Biochemist: Which surface does the binder cover on our target, a RelE family toxin (type II toxin-antitoxin system) from Lentisphaera?

Target: MSNYKIEFKKSALKEIEKINKTDAKKIMIRIGELASEPRPFNCIKLTNDDKYRVRVGDYRVLYEIIDELLVINVVKIKHRKEVYKQN

Starting antibody Fv: VH: EVQLVESGGGVVQPGGSLRLSCVASGFTIKLAIINWVRQAPGKGLEWVAFVNNLFDRKYYAESVRGRFTISRDDSKNTVFLQMDSLRPEDTAIYYCAKDRQLGVPGPGRSPFDHWGQGTLVTVSS VL: QSALTQPASVSGSPGQSITISCTGTTSNIGGYDYVSWYQQHPGKAPKAIIFDVSRRPSGISNRFSGSKFGNTASLTISGLQAEDEADYYCAAPENKTTLLFGGGTKVTVL

Computed backbone of the complex, before any changes:
């Protein structure tokens, strides 16, 4: 079982700080599970981006996997409605 | 900028009590892992305790278990260390320190990326 | 509590390389890739210089490097400079809830 280390891009840190404690707990639990399973059954690999996405309630978590370093880099944490707004 | 400021140190007799404060700025403690590390005069670093604030999980070194208690006030962005039944060997500079990573459940510990300047506790007989 | 074993002191001349060892057991250094190193100048708080065995935080000179073999981690300082004179501590988890520090190494620049 791989043991990946979890890192956050600075902008993702700022995003999670704005999220209420209840939802932040759910998001952080899901992110923590990536340390032992970086490509869970229900993740989505984004085409041509080499990035992955998982869903946590009304949030989407975008991350990179750096296998040679055993690192998960969380890039973005967005509420579902913000994703639509950016389209 | 991330900043940690300890306060509440002082001189106390054996058996006495003190409460240390660690006030954070530049980040919110609700997502953080906060450690207490102490250094006796002329000695090395000793880990004392940490709290994973997001999950309210607290851990203590065996040398202080049952005597020291971590608490917090999220509205003041502050972590506290209540020290009871103090002994001369508890004499040290007490630092609070933030783990590099947020309070993610799971294995491993990140290095402490930000430290306060410390507060001195003297337990004199 | 257990401690990690470091030499009490190491010295070198400006421009030389020195290495500080940190020896533990299979339950800490040998079992995890979470070794960190801290530099402490007199009267100052410690500062992280190496984490995850060999990675440097932003702003730390590449003269500092870390490695691990078996139960022993090593910090190497190349191109030794006067400002490198400080105390150095290794740290590693003993388990998921306990952190150990080494006893510290005083580095003297001759």
């Amino acid at each position: 079982m791989s043991n990946y280390k979890i890192e956050f891009k600075k902008s993702a840190l700022k995003e999670i700080e704005k999220i209420n404690k209840t939802d932040a707990k759910k998001i952080m639990i899901r992110i923590g599970e990536l340390a032992s399973e970086p490509r869970p059954f229900n993740c989505i690999k984004l085409t041509n981006d080499d990035k992955y996405r998982v869903r946590v309630g009304d949030y989407r978590v975008l991350y990179e996997i750096i296998d040679e370093l055993l690192v998960i880099n969380v890039v973005k944490i967005k509420h579902r409605k913000e994703v639509y707004k950016q389209n | 900028e991330v900043q940690l400021v300890e306060s509440g140190g002082g001189v106390v007799q054996p058996g006495g009590s003190l409460r240390l404060s660690c006030v954070a700025s530049g980040f919110t403690i609700k997502l953080a892992i906060i450690n207490w590390v102490r250094q006796a005069p002329g000695k090395g670093l000793e880990w004392v305790a940490f709290v994973n604030n997001l999950f309210d999980r607290k851990y203590y070194a065996e040398s202080v278990r049952g005597r020291f208690t971590i608490s917090r006030d999220d509205s003041k962005n502050t972590v506290f260390l209540q020290m009871d039944s103090l002994r001369p060997e508890d004499t040290a500079i007490y630092y609070c320190a933030k783990d590099r990573q947020l309070g993610v459940p799971g294995p491993g510990r990140s290095p402490f990326d930000h430290w306060g300047q410390g507060t001195l506790v003297t337990v004199s007989s | 509590q257990s401690a990690l074993t470091q030499p009490a002191s190491v010295s070198g001349s400006p421009g030389q390389s020195i290495t500080i060892s940190c020896t533990g057991t299979t339950s800490n250094i040998g079992g995890y890739d979470y070794v960190s190193w801290y530099q402490q100048h007199p009267g100052k708080a410690p500062k992280a210089i190496i984490f995850d065995v060999s990675r440097r935080p932003s702003g730390i000179s590449n003269r500092f490097s870390g490695s691990k073999f078996g139960n022993t981690a090593s910090l190497t300082i190349s191109g030794l400079q006067a400002e490198d004179e400080a105390d150095y501590y290794c740290a590693a988890p003993e388990n998921k809830t306990t952190l150990l520090f080494g006893g510290g190494t005083k580095v003297t620049v001759l």

Structural biologist: Mainly a helical stretch and the strands beside it, near the N-terminus. All structures and outcomes here are computed, not measured. HC and LC mark the antibody's heavy and light chains, each numbered sequentially; other residues are the target's. Each step is compared with the reference, the best design so far. That is initially the starting design, which has no reliable pose.

Biochemist: What does LC Asp33Thr do?

Structural biologist: It comes out level in the prediction, so the reference stays. The threonine, in CDR-L1, only grazes Asn3 and Lys5.

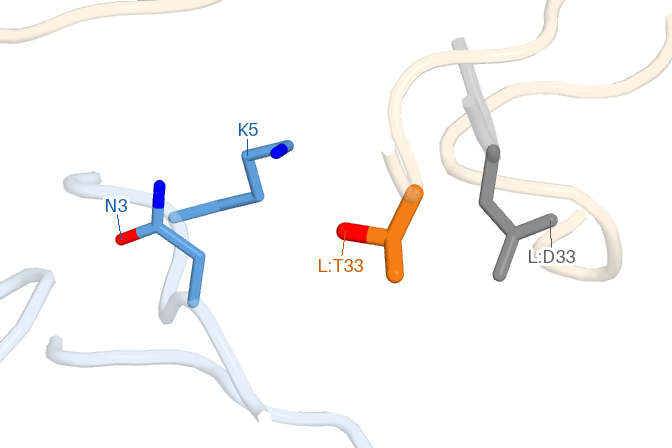
LC Asp33Thr near Asn3 and Lys5, with the old side chain gray, the new one orange and target residues blue. These views use one predicted model apiece and draw its polar contacts as dashes; some don't hold up in repeat predictions, and the text doesn't count them.

Biochemist: And HC Leu54Gln, in CDR-H2?

Structural biologist: That comes out behind. Neither version docks convincingly, so contacts cannot say why.

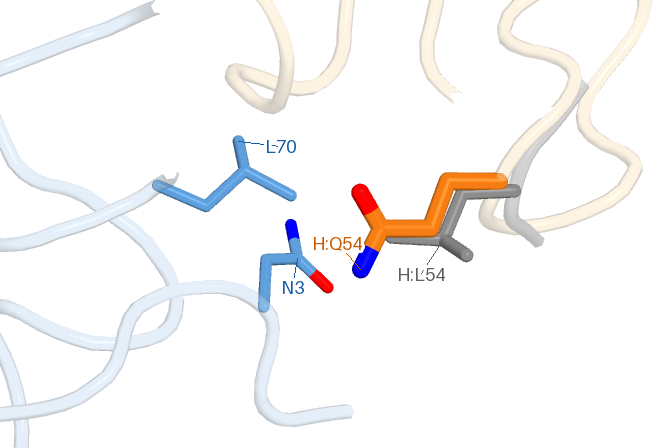
HC Leu54Gln with Asn3 and Leu70, the old binder superimposed on the new pose.

Biochemist: How about HC Thr28Ser?

Structural biologist: The prediction puts it ahead, making it the reference. A defined pose appears, with this CDR-H1 serine against Glu17. Dropping a methyl group may ease the fit.

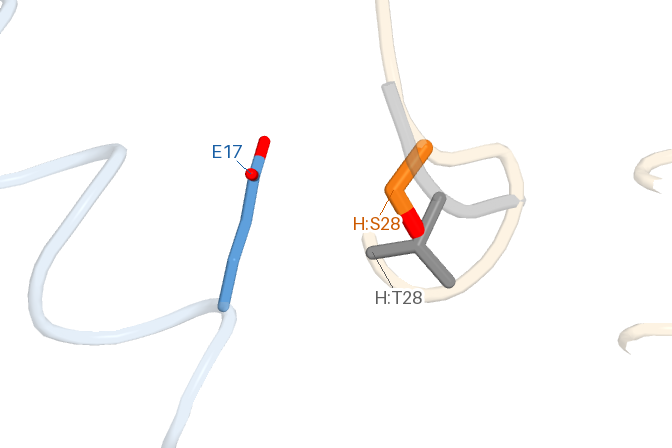
HC Thr28Ser beside Glu17.

Biochemist: What about HC Leu102Thr + LC Asp52Ala?

Structural biologist: Far behind, with no dependable pose. In the reference, the CDR-H3 leucine lies against Phe8, Leu13 and Met28, and the CDR-L2 aspartate against Lys5. A polar threonine may suit that greasy patch poorly, but either edit could be responsible.

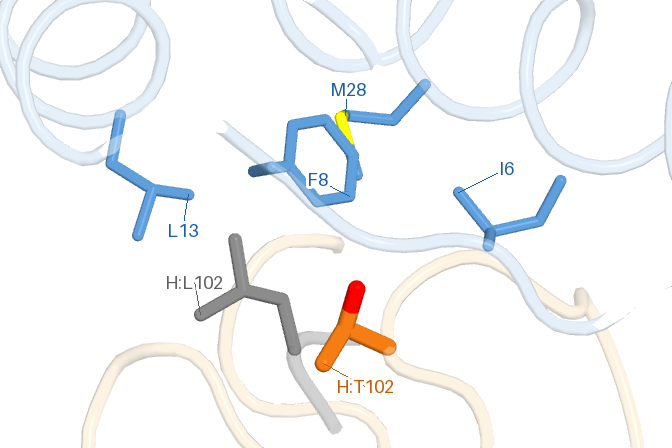
HC Leu102Thr with Ile6, Phe8, Leu13 and Met28.

Biochemist: And HC Phe55Leu + LC Tyr34Trp?

Structural biologist: This pair also lands far behind, and the docking becomes uncertain. The phenylalanine rests on Lys25 and Ile29, while the tyrosine just brushes Lys5. Leucine may cover less of the helix, or tryptophan may crowd its neighbours.

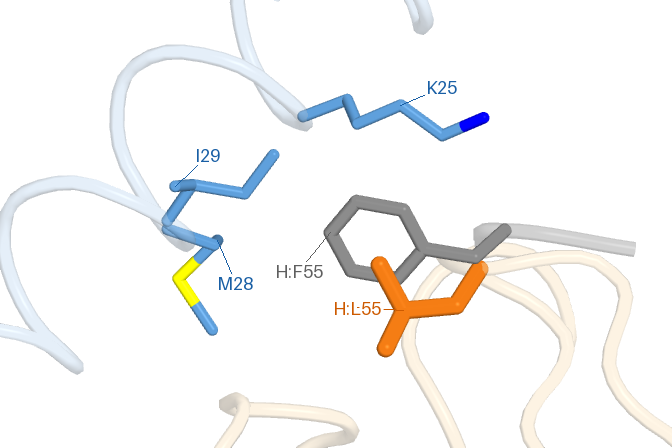
HC Phe55Leu with Lys25, Met28 and Ile29.

Biochemist: What comes of HC Asn53Tyr + HC Pro105Tyr + LC Asp52Glu?

Structural biologist: They come out far behind. The reference has the asparagine grazing Lys21, the proline on Ile29 and the aspartate on Lys5; the variant has no trustworthy pose. Every replacement is larger, so crowding is plausible.

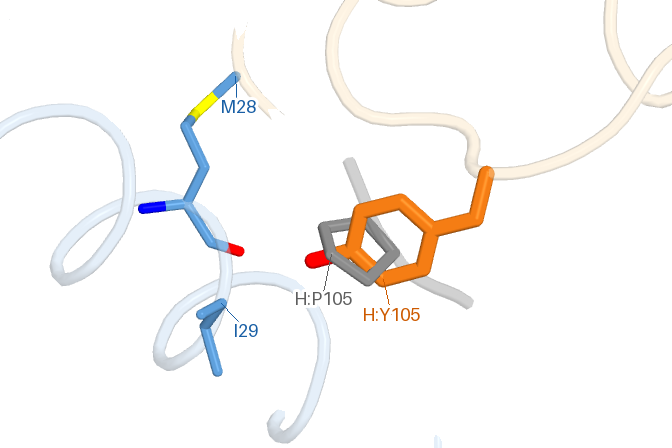
HC Pro105Tyr near Met28 and Ile29, the variant superimposed on the earlier pose.

Biochemist: And HC Pro105Leu?

Structural biologist: Behind in the prediction. Proline's contact with Ile29 goes and leucine finds no lasting partner, although the HC Ser28 backbone gains a hydrogen bond to Glu17. Proline's ring may help shape CDR-H3.

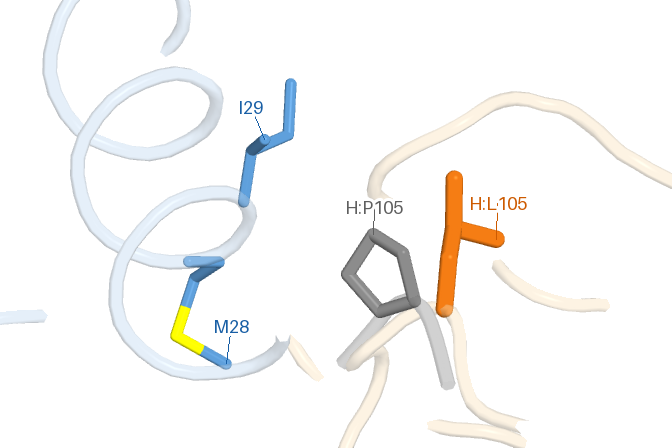
HC Pro105Leu near Met28 and Ile29.

Biochemist: What does LC Arg55Glu do?

Structural biologist: It falls far behind. The CDR-L2 arginine forms a salt bridge with Glu7, and with glutamate the pose is no longer credible. Facing one acid with another probably turns attraction into repulsion.

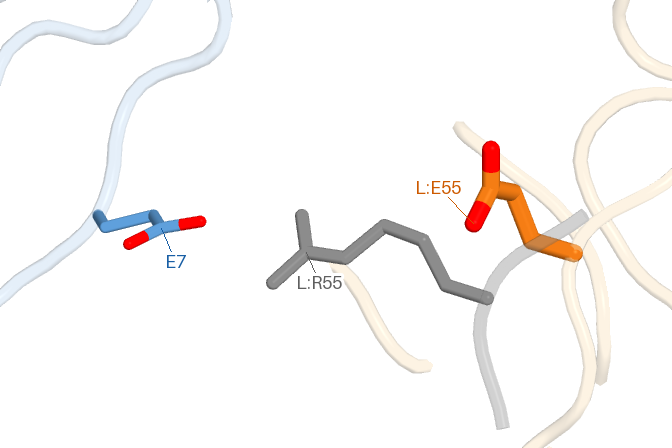
LC Arg55Glu beside Glu7.

Biochemist: How does HC Asn53Ser + LC Tyr34Lys + LC Arg55Leu fare?

Structural biologist: It comes out behind. Serine grazes Lys21 as asparagine does, but the lysine loses tyrosine's light touch on Lys5, and leucine cannot keep the Glu7 bridge. LC Asp52 gains a salt bridge to Lys5, apparently too little compensation.

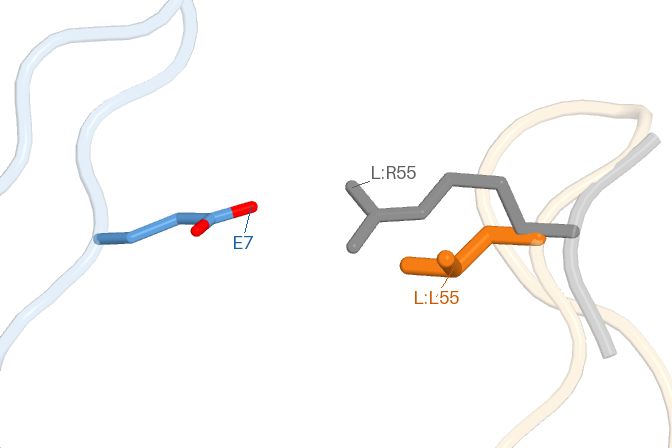
LC Arg55Leu near Glu7.

Biochemist: And HC Phe55Glu + HC Pro105Met + LC Arg55Asn?

Structural biologist: The prediction places that far behind, without a settled pose. The edits remove the rings lying on Lys25 and Ile29 along with Glu7's charged partner, so their effects cannot be separated.

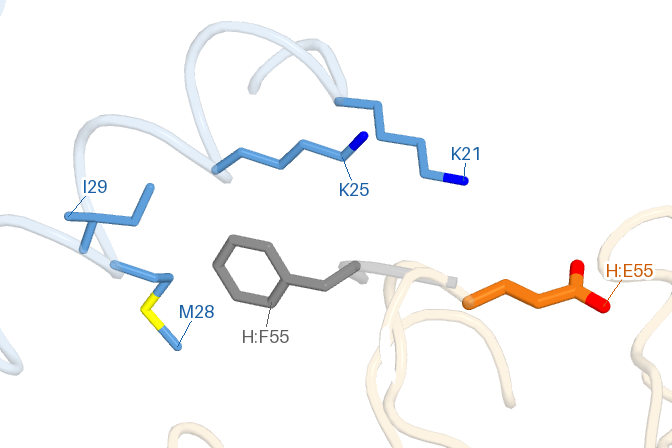
HC Phe55Glu with Lys21, Lys25, Met28 and Ile29, the variant superimposed on the earlier pose.

Biochemist: What about HC Leu54Pro + LC Asp33Lys + LC Asp52Asn?

Structural biologist: Far behind, and the pose is again unreliable. In the reference, the leucine covers Ala24, Lys25 and Met28, LC Asp33 hydrogen-bonds to Lys5 through its backbone, and LC Asp52 leans on Lys5. Proline could distort CDR-H2, and the added positive charge could repel Lys5.

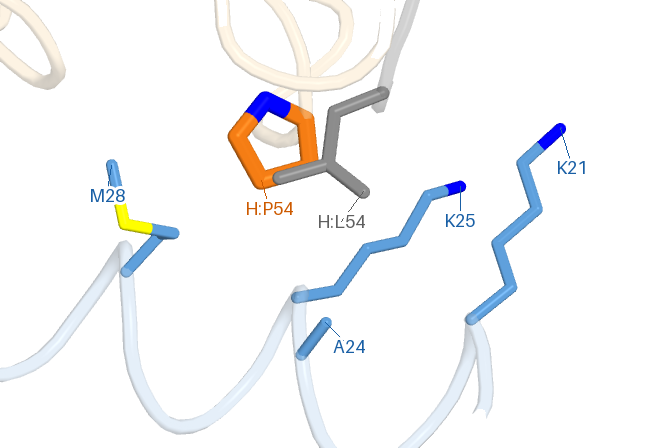
HC Leu54Pro with Lys21, Ala24, Lys25 and Met28.

Biochemist: And HC Lys30Arg + HC Leu102Val?

Structural biologist: They come out about even, leaving the reference unchanged. Arginine keeps lysine's hydrogen bond to the Glu17 backbone and also reaches that of Ile19. Valine covers Phe8, Leu13 and Met28 like leucine, and HC Arg100 gains a salt bridge to Glu7. Extra contacts need not mean a better design.

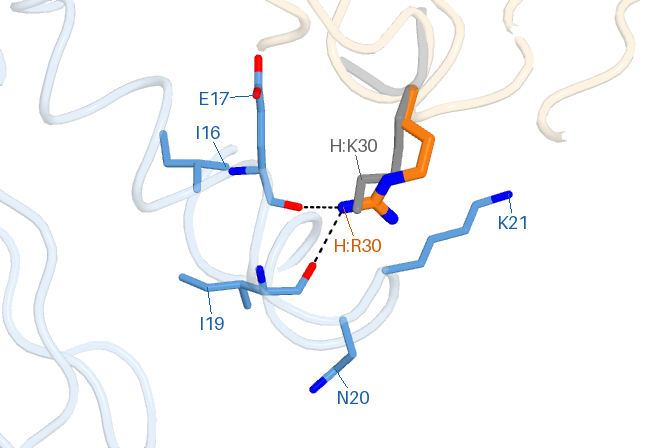
HC Lys30Arg with Ile16, Glu17, Ile19, Asn20 and Lys21.

Biochemist: What happens with HC Lys30Trp + LC Asp33Thr?

Structural biologist: This comes out ahead and becomes the reference. Tryptophan trades the hydrogen bond for packing across Glu17, Lys21 and Ala24, where its broad ring can lie on the nonpolar parts of the side chains. Threonine, like the aspartate's backbone, hydrogen-bonds to Lys5. HC Ser28 gains a backbone bond to Glu17, HC Arg100 bridges to Glu7 and HC Gln101 meets Ile6, while HC Asp56 loses its bridge to Lys21. Threonine alone makes no difference in the starting design, which hints at tryptophan, but that background is different.

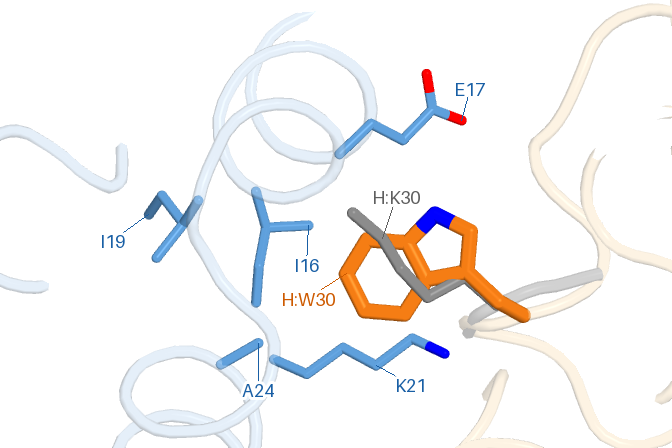
HC Lys30Trp with Ile16, Glu17, Ile19, Lys21 and Ala24.

Biochemist: And LC Tyr34Leu?

Structural biologist: Level in the prediction, so it is not kept. Leucine rests on Lys5 as tyrosine now does, while HC Leu54 slips off Ala24. An aromatic ring seems dispensable here.

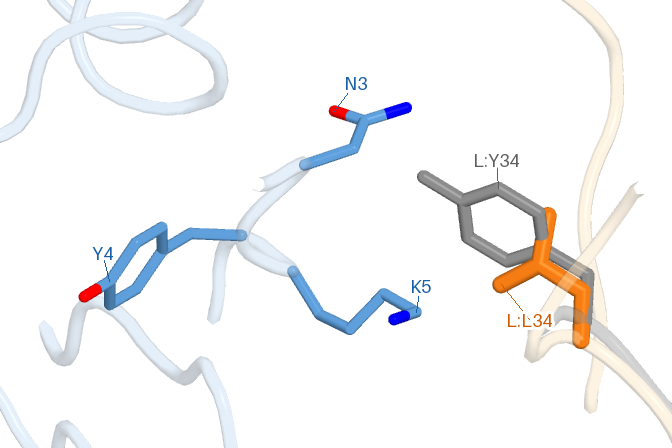
LC Tyr34Leu with Asn3, Tyr4 and Lys5.

Biochemist: How about HC Leu102Pro?

Structural biologist: It moves ahead and is the new reference. Leucine at this point touches Phe8 and Leu13; proline also reaches Met28, and HC Gln101 gains a hydrogen bond to the Phe8 backbone. Proline may steady the loop while keeping it nonpolar. That seems to outweigh the packing lost by HC Leu31 on Glu17, HC Gln101 on Ile6 and HC Pro105 on Met28.

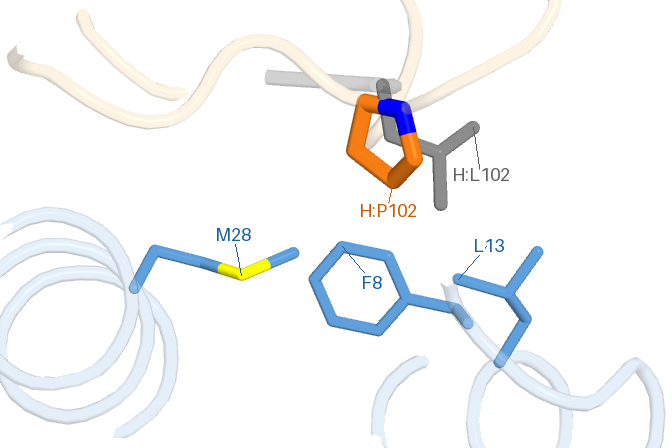
HC Leu102Pro with Phe8, Leu13 and Met28.

Biochemist: And HC Leu31Asp + HC Leu54Ala?

Structural biologist: They come out far behind, with no convincing pose. HC Leu31 sits on Ile16, and HC Leu54 on Lys25 and Met28. Charging one and shortening the other probably strips hydrophobic cover from the helix.

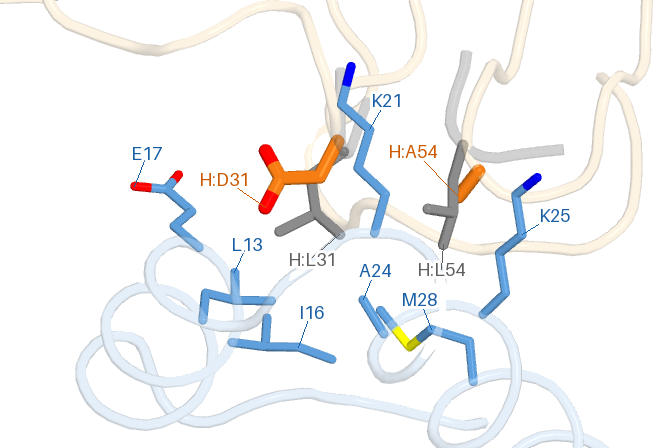
HC Leu31Asp + HC Leu54Ala with Leu13, Ile16, Glu17, Lys21, Ala24, Lys25 and Met28, the variant superimposed on the earlier pose.

Biochemist: What about HC Phe27Gly + HC Pro102Asp?

Structural biologist: The prediction leaves them far behind. Glycine loses phenylalanine's faint contact with Glu17, and aspartate merely grazes Phe8 in place of proline's hold on the nonpolar patch. HC Leu31 regains Glu17, but the hydrogen bonds from HC Gln101 to Phe8 and LC Thr33 to Lys5 vanish. Burying a charge is costly, though glycine may also loosen CDR-H1.

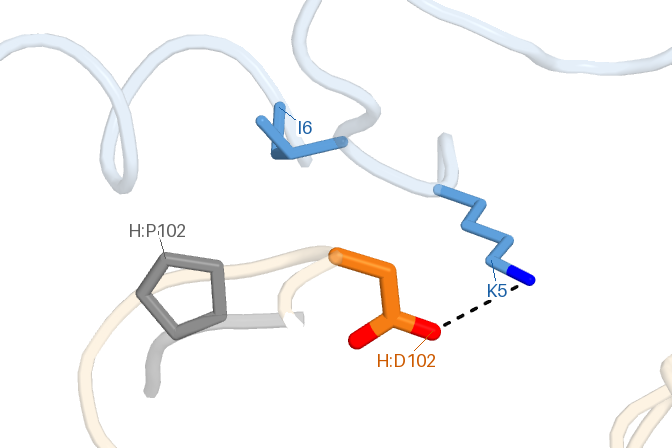
HC Pro102Asp with Lys5 and Ile6, the old binder superimposed on the new pose.

Biochemist: And HC Arg100Leu + HC Val104Ala + LC Tyr34Asp?

Structural biologist: That comes out ahead and becomes the reference. Aspartate turns packing on Lys5 into a salt bridge. At HC 100, neither the reference's arginine nor the leucine holds a steady contact. Alanine gives up valine's packing on Ile6, Phe8, Met28 and Gly32, HC Pro105 leaves Ile29, and LC Thr33 loses its bond to Lys5. The new charge pair may help, but no edit is isolated, and contacts do not fully explain the gain.

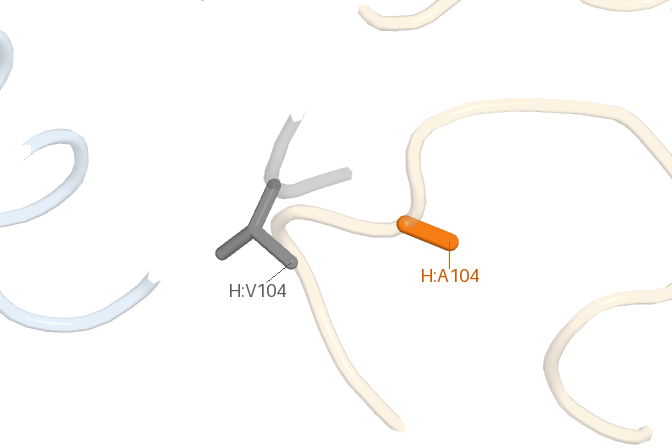
HC Val104Ala, the old binder superimposed on the new pose, with no target residue near enough to draw.

Biochemist: Which design is best overall?

Structural biologist: That last one, which comes out far ahead of the start with a confidently predicted interface. It carries HC Thr28Ser + HC Lys30Trp + HC Arg100Leu + HC Leu102Pro + HC Val104Ala + LC Asp33Thr + LC Tyr34Asp.

Final design: VH: EVQLVESGGGVVQPGGSLRLSCVASGFSIWLAIINWVRQAPGKGLEWVAFVNNLFDRKYYAESVRGRFTISRDDSKNTVFLQMDSLRPEDTAIYYCAKDLQPGAPGPGRSPFDHWGQGTLVTVSS VL: QSALTQPASVSGSPGQSITISCTGTTSNIGGYTDVSWYQQHPGKAPKAIIFDVSRRPSGISNRFSGSKFGNTASLTISGLQAEDEADYYCAAPENKTTLLFGGGTKVTVL

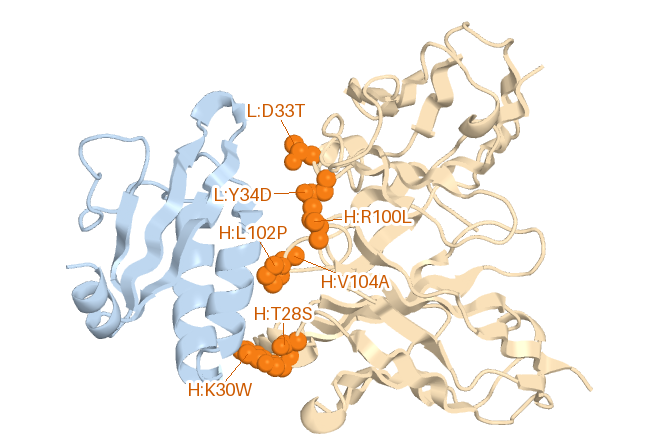
The final complex, target pale blue and binder pale orange, with side chains that differ from the start as orange spheres.

Biochemist: So what does this target want?

Structural biologist: The predictions favor a nonpolar centre: proline at HC 102 on Phe8, Leu13 and Met28, leucines at HC 31 on Ile16 and HC 54 on Lys25 and Met28, and phenylalanine at HC 55 reaching Ile29. They favor a small serine at HC 28 against Glu17, and tryptophan at HC 30 across Glu17, Lys21 and Ala24.

Around that, they favor matched charges: aspartates at LC 34 and LC 52 for Lys5, although the latter also sits near Glu7; arginine at LC 55 for Glu7; and framework HC Asp74 for Lys21. Hydrogen bonds join the HC Gly26 backbone to Lys14 and HC Gln101 to the Phe8 backbone.

They disfavor an acid at LC 55 and leucine in place of HC Pro105. With less certainty, because those edits come in combinations, they also argue against lysines facing Lys5 and polar or charged side chains on the hydrophobic centre.